# Nanobody design against an HPt domain-containing protein

The target is an HPt domain-containing protein from Planctomycetota.

Target sequence: MRLLNFEMMTNLQNTEPLTNDNNLNLYATLSIFVTKAPRLMDCIQETIKSENITELEEYAAKLIIFSDNAQLEGFTQRVKNLIIAARENNFHIAEKEVESLRESFEKMTKMVCSAI

Starting nanobody (numbered sequentially): QVQLQESGGGLVQAGGSLRLSCAASGHTSSIDTIGWFRQAPGKEREFVGAISWSDGSTSYADSVKDRFTISRDNAKNTVYLEMNNLKPEDTAVYYCAASLISSSYPYRPIVYGYWGQGTQVTVSS

Predicted complex (target, then binder):
Amino acid sequence: MRLLNFEMMTNLQNTEPLTNDNNLNLYATLSIFVTKAPRLMDCIQETIKSENITELEEYAAKLIIFSDNAQLEGFTQRVKNLIIAARENNFHIAEKEVESLRESFEKMTKMVCSAI
Amino acid sequence: QVQLQESGGGLVQAGGSLRLSCAASGHTSSIDTIGWFRQAPGKEREFVGAISWSDGSTSYADSVKDRFTISRDNAKNTVYLEMNNLKPEDTAVYYCAASLISSSYPYRPIVYGYWGQGTQVTVSS
Repeated sequence: MRLLNFEMMTNLQNTEPLTNDNNLNLYATLSIFVTKAPRLMDCIQETIKSENITELEEYAAKLIIFSDNAQLEGFTQRVKNLIIAARENNFHIAEKEVESLRESFEKMTKMVCSAI
Repeated sequence: QVQLQESGGGLVQAGGSLRLSCAASGHTSSIDTIGWFRQAPGKEREFVGAISWSDGSTSYADSVKDRFTISRDNAKNTVYLEMNNLKPEDTAVYYCAASLISSSYPYRPIVYGYWGQGTQVTVSS
């Protein structure tokens, strides 16, 4: 697998090294999201099993920050939907939502690894 | 990303009033809640109040209820904290914070993902 790094991106932009900060920021924020999301989804799943809405909201709020920073609007909305289901005491629906999020994450990581 | 900037802090005599502003910029469409917190020297950060972005509903800590009012100007992406009848114990650095979720517990700092740098409010006796 060939990895694109920050120095390669900067060299390609030598005539205007900061012409699009959004592309560099998105690359970095997506990398952070891929690193952080698996543990947060595990924590959310544990809070669903224990029906602990307080901790669920805390972990979900953190996950949403990473997905929002990475501009993953679909993923972000699905985490919000998971919170709504849990607040309505529909933990069976919340469990299905977290499993669906894992599947989406796995598909996303395959795409990121291919582009990197 | 969301950026927050507080303004309007300063020195005021006890019994006086002050209005703080929290200007939001960046990806502001993702904001669900703006909270106000404060921290006095040597103390933990304390909830002051919050306002829902969607319906404008507010909540307040008991210590500031009936003295403080939170409002929002949707056109300017700005939230205000109006502080009346200020007391020396209100002296603190005041922070605004944004949450992307509608939390059952808006008084908990952990649910807020974006924070301003803070503005000092000093109330003299």

All structures and effects on binding below are a structure prediction model's best guesses, not measurements.

## 1. S30N+Y105F

With S30N in CDR1 and Y105F in CDR3, the nanobody was predicted to bind more tightly than the starting design. S30 had only grazed target D68 and K80, whereas the longer N30 hydrogen-bonded to D68. Without its hydroxyl, the ring at 105 lay against target I53 and E57 as well as T54. Either substitution could have been responsible, and both entered the template, the best design so far.

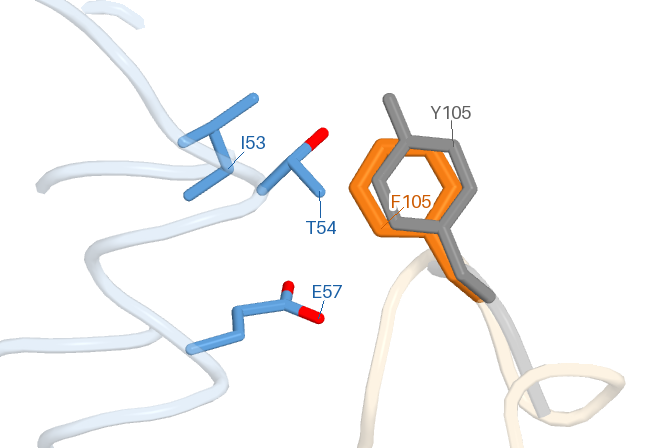
Y105F beside target I53, T54 and E57, with the old side chain gray, the new one orange and target residues blue. Here and below, any dashes link polar atoms that lie close in one sampled model; the text counts only contacts that most of the models share.

## 2. R108L+V111H

This CDR3 pair was predicted to bind much more weakly than the template, and could not be placed reliably on the target. R108 had formed a salt bridge with target E58, which leucine cannot do. V111 had only brushed target A61, where histidine might be too bulky. The two effects could not be separated.

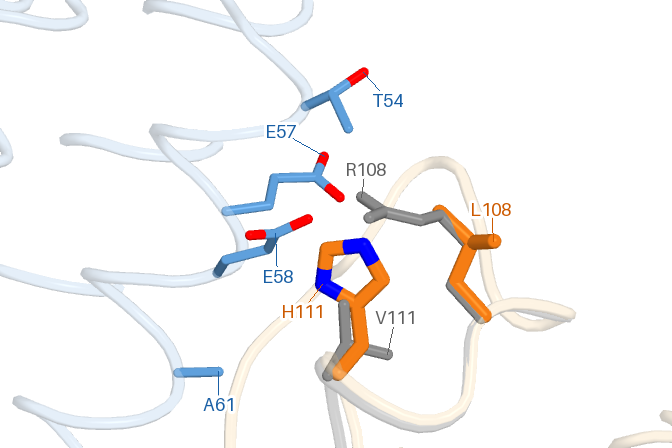
R108L+V111H overlaid on the template's pose, near target T54, E57, E58 and A61.

## 3. R108K

R108K gave weaker predicted binding. Lysine kept the salt bridge to target E58 but no longer packed against it, and binder S104 lost its hydrogen bond to target R87. Charge alone seemed insufficient, perhaps because arginine's broad, flat tip also supplied contact surface.

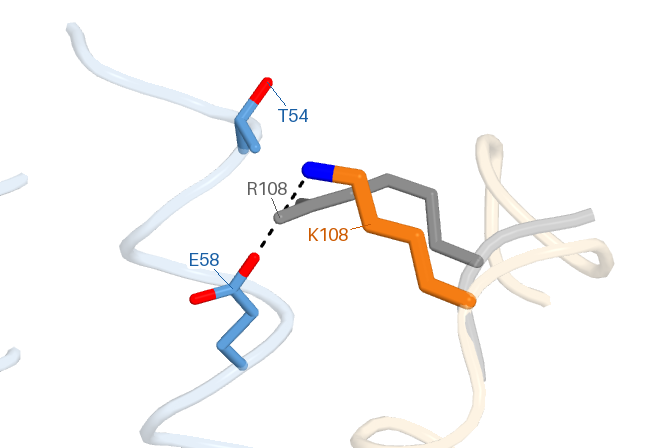
R108K with target T54 and E58.

## 4. Y114W

The design carrying Y114W in CDR3 was predicted to bind more weakly. Tryptophan still rested on target I65, but the tyrosine's hydrogen bonds to D68 and N69 were gone, suggesting that the hydroxyl mattered. Binder L100 also lost contact with I65, and binder S102 lost a hydrogen bond to target R87.

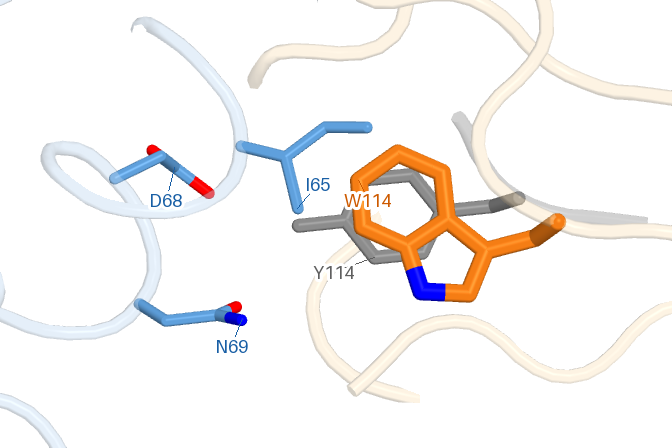
Y114W with target I65, D68 and N69.

## 5. Y107F

Y107F, also in CDR3, was predicted to bind much more tightly and became the template. Neither ring made lasting contact with the target, and binder F105 actually stopped packing on target E57. The contacts did not explain the gain, though an effect on loop shape is possible.

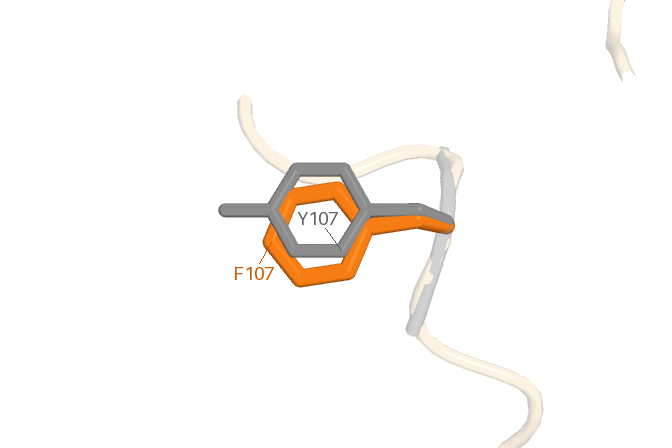
Y107F, with no target residue close enough to draw.

## 6. F105N

Predicted binding was essentially unchanged by F105N, so the template kept F105. The ring's packing on target I53 and T54 gave way to glancing contact with T54 and E57, and binder S104 lost its hydrogen bond to target R87. An aromatic side chain was apparently dispensable here.

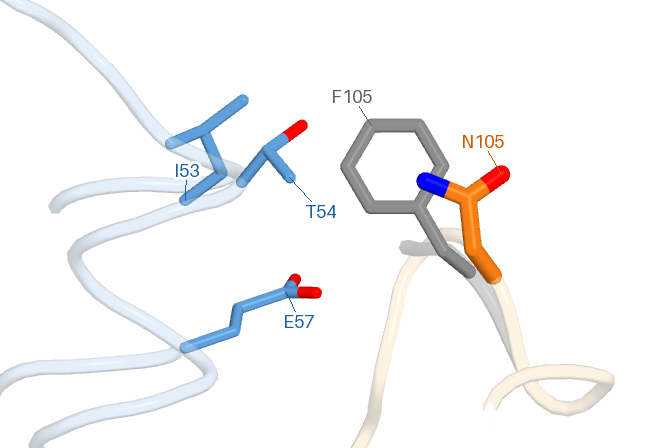
F105N with target I53, T54 and E57.

## 7. H27D

With H27D in CDR1, the nanobody was predicted to bind far more weakly, and its placement became uncertain. Histidine had hydrogen-bonded to target D68 and E73. Aspartate would put a negative charge beside these acids, so repulsion is a likely explanation.

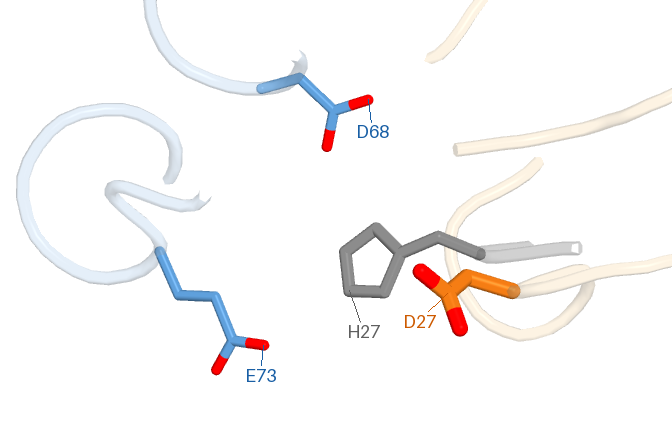
H27D with target D68 and E73.

## 8. D55G

The CDR2 substitution D55G was predicted to bind more tightly and was carried forward. Position 55 had no persistent target contact before or after, but the backbone of binder L100 gained a hydrogen bond to target K80. Added flexibility or reduced negative charge may have helped indirectly.

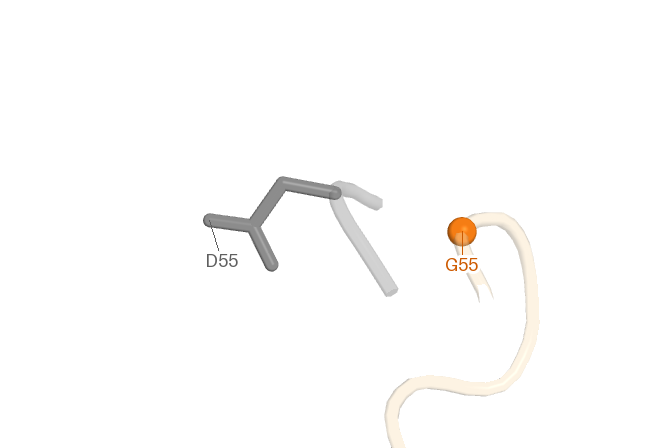
D55G, with no target residue within drawing distance.

## 9. S102D

For S102D in CDR3, the prediction was much weaker binding. Aspartate kept the backbone hydrogen bond to target R87 and replaced serine's side-chain bond with a salt bridge, while binder I110 gained contact with target K62. However, binder N30 lost its hydrogen bond to target E73 and its packing on K80. The new charge pair may have come at the expense of CDR1's fit.

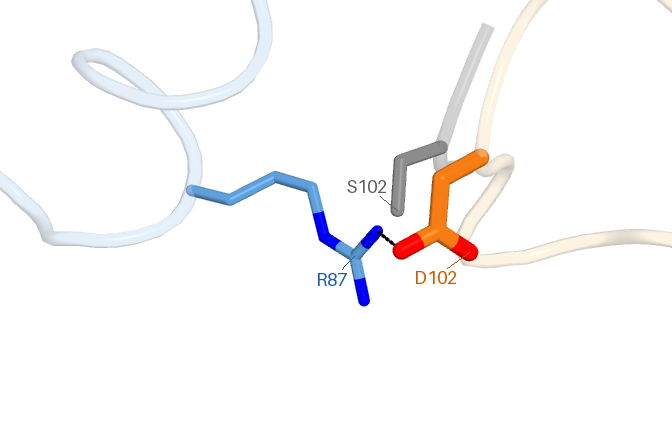
S102D with target R87.

## 10. H27Y

H27Y was predicted to bind more weakly. Tyrosine preserved histidine's hydrogen bond to target E73 and added packing against it, but the backbone of binder L100 lost its bond to target K80. The larger ring may have shifted the nanobody a little.

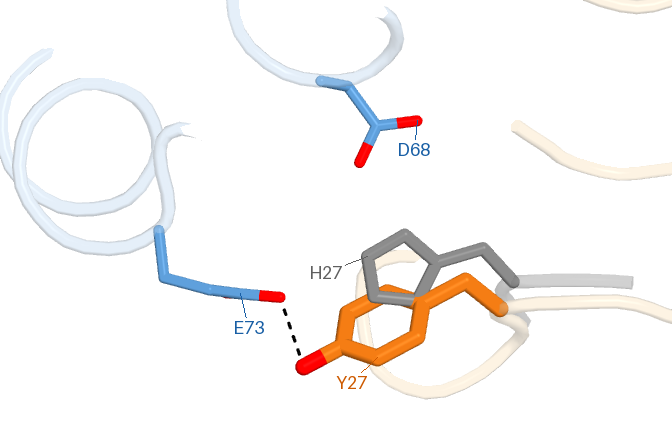
H27Y with target D68 and E73.

## 11. N30L+S103G

Together, N30L in CDR1 and S103G in CDR3 made predicted binding much weaker. Leucine retained the backbone bond to target K80, but lost asparagine's packing there and its hydrogen bonds to D68 and E73. Glycine could not replace serine's hydrogen bond to target E57.

Binder H27 also let go of target E73, and binder F105 of target I53, although binder Q1 gained a backbone bond to target D68. Both substitutions removed hydrogen-bond donors facing acids, so either could have been costly.

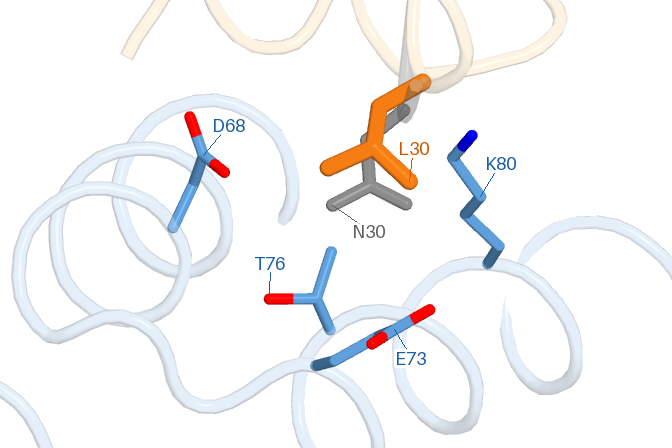
N30L with target D68, E73, T76 and K80.

## 12. S104N+G113T

The CDR3 pair S104N+G113T was predicted to bind far more weakly, with no dependable binding arrangement. S104 had hydrogen-bonded to target E57 and R87, a geometry that the longer asparagine might not match. G113 had skimmed target I65, where threonine could crowd the interface or restrict the loop. Neither was tested alone.

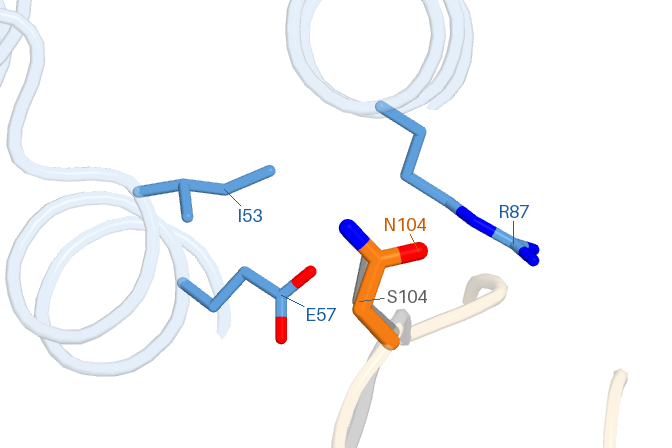
S104N overlaid on the template's pose, near target I53, E57 and R87.

## 13. L100F+S104N

Combining L100F with S104N in CDR3 was also predicted to give much weaker binding, and the model could not settle on a complex. L100 had nestled against target I64, I65 and D68, where a rigid ring might fit poorly. S104N again put the bonds to target E57 and R87 at risk, leaving the cause ambiguous.

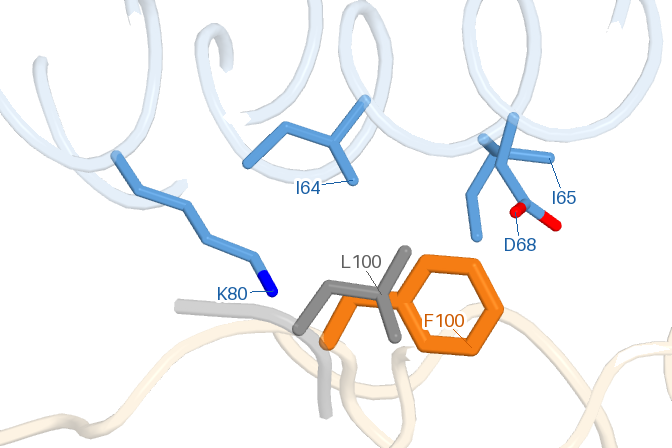
L100F with target I64, I65, D68 and K80.

## 14. I101V

I101V in CDR3 was predicted to bind much more weakly, leaving no trustworthy placement. Isoleucine had packed among target E57, A61, I64 and I83. Valine is only a methylene group smaller, which suggests that this largely hydrophobic site needed to be filled closely.

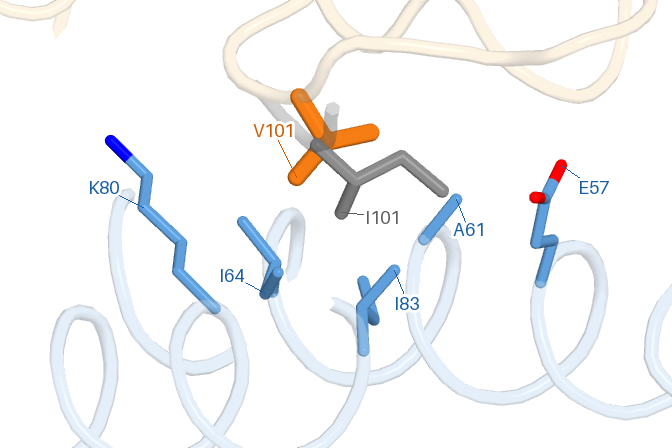
I101V with target E57, A61, I64, K80 and I83.

## 15. I110M

Much weaker binding was predicted for I110M in CDR3. Methionine packed on target E58 as isoleucine had, and binder R108 gained packing on target T54. In CDR1, however, H27 and N30 lost their hydrogen bonds to target E73, and N30 its backbone bond to target K80. The branched isoleucine may have helped hold the nanobody's orientation.

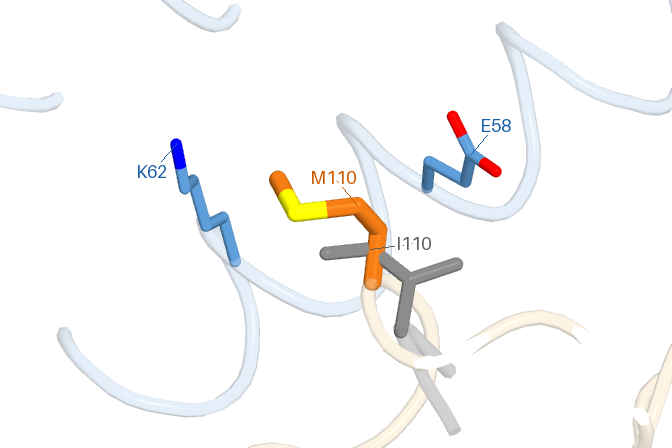
I110M with target E58 and K62.

## 16. S102P+F105Y

S102P+F105Y was predicted to bind about as tightly as the template and was not kept. Proline gave up serine's side-chain bond to target R87, retained the backbone one, and packed on K80, I83 and I84. Tyrosine touched target I53 and E57 instead of I53 and T54. Hydrogen bonds from binder L100 to target K80 and from binder S104 to target E57 were lost, so new packing may have offset weaker polar contact.

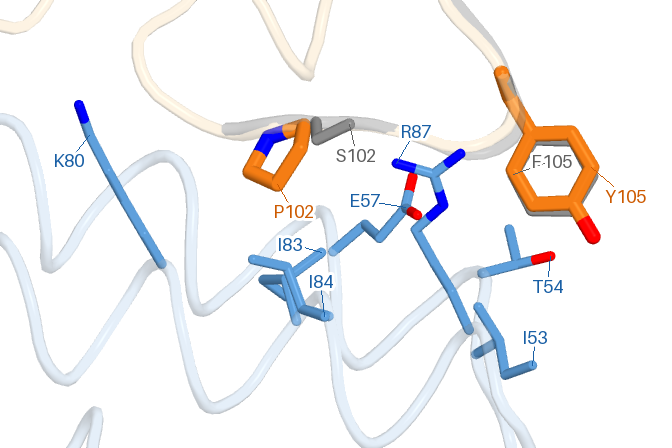
S102P+F105Y with target I53, T54, E57, K80, I83, I84 and R87.

## 17. H27R+L100F

The H27R+L100F design was predicted to bind far more weakly. Arginine replaced histidine's hydrogen bond to target E73 with salt bridges to D68 and E73. Binder N30 and R108 also gained contacts, including an R108 salt bridge to target E57. F100 still packed on target I64 and D68, but lost leucine's contact with I65 and the backbone bond to K80. Both designs containing L100F fared poorly, making it a suspect, but it was never isolated.

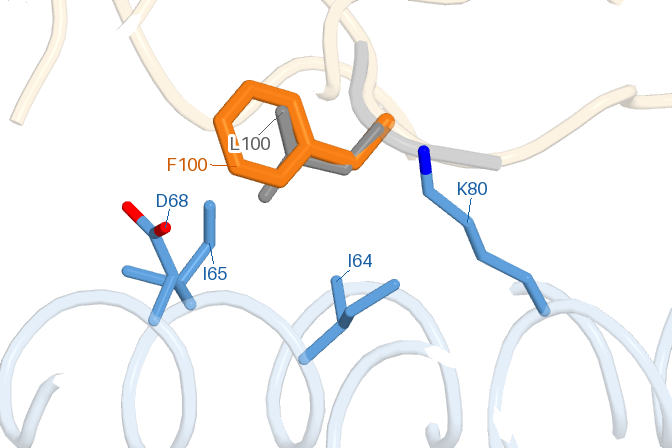
L100F alongside target I64, I65, D68 and K80.

## What this target wants

The best design was design 8, carrying S30N+D55G+Y105F+Y107F. It was predicted to bind much more tightly than the starting nanobody, with a confidently modelled interface.

Final sequence: QVQLQESGGGLVQAGGSLRLSCAASGHTSNIDTIGWFRQAPGKEREFVGAISWSGGSTSYADSVKDRFTISRDNAKNTVYLEMNNLKPEDTAVYYCAASLISSSFPFRPIVYGYWGQGTQVTVSS

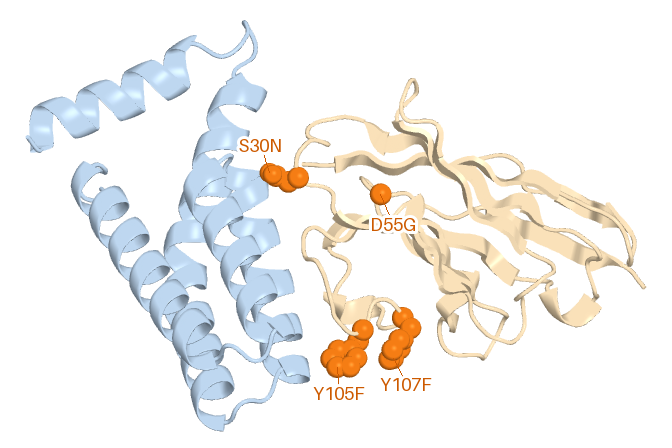
The final complex, with the target pale blue, the nanobody pale orange and side chains that differ from the start as orange spheres.

The predictions favored closely fitting aliphatic residues in CDR3, with I101 against target A61, I64 and I83, and I110 against target E58. Binder L100, on target I64 and I65, probably belongs with them.

Around these, they favored hydrogen-bond donors facing the target's acids: binder H27 and N30 near D68 and E73, R108 at E58, and Y114 at D68 and N69. Binder serines 102 to 104 engaged target E57 and R87, although the evidence for keeping S103 and S104, as for N30, came only from paired substitutions. Binder position 105 was tolerant, while F107 and G55 helped without lasting target contact.

The predictions argued against aspartate at binder positions 27 and 102, and against even conservative swaps such as I101V, I110M, R108K and Y114W. A new salt bridge was no guarantee of tighter predicted binding when contacts elsewhere were lost.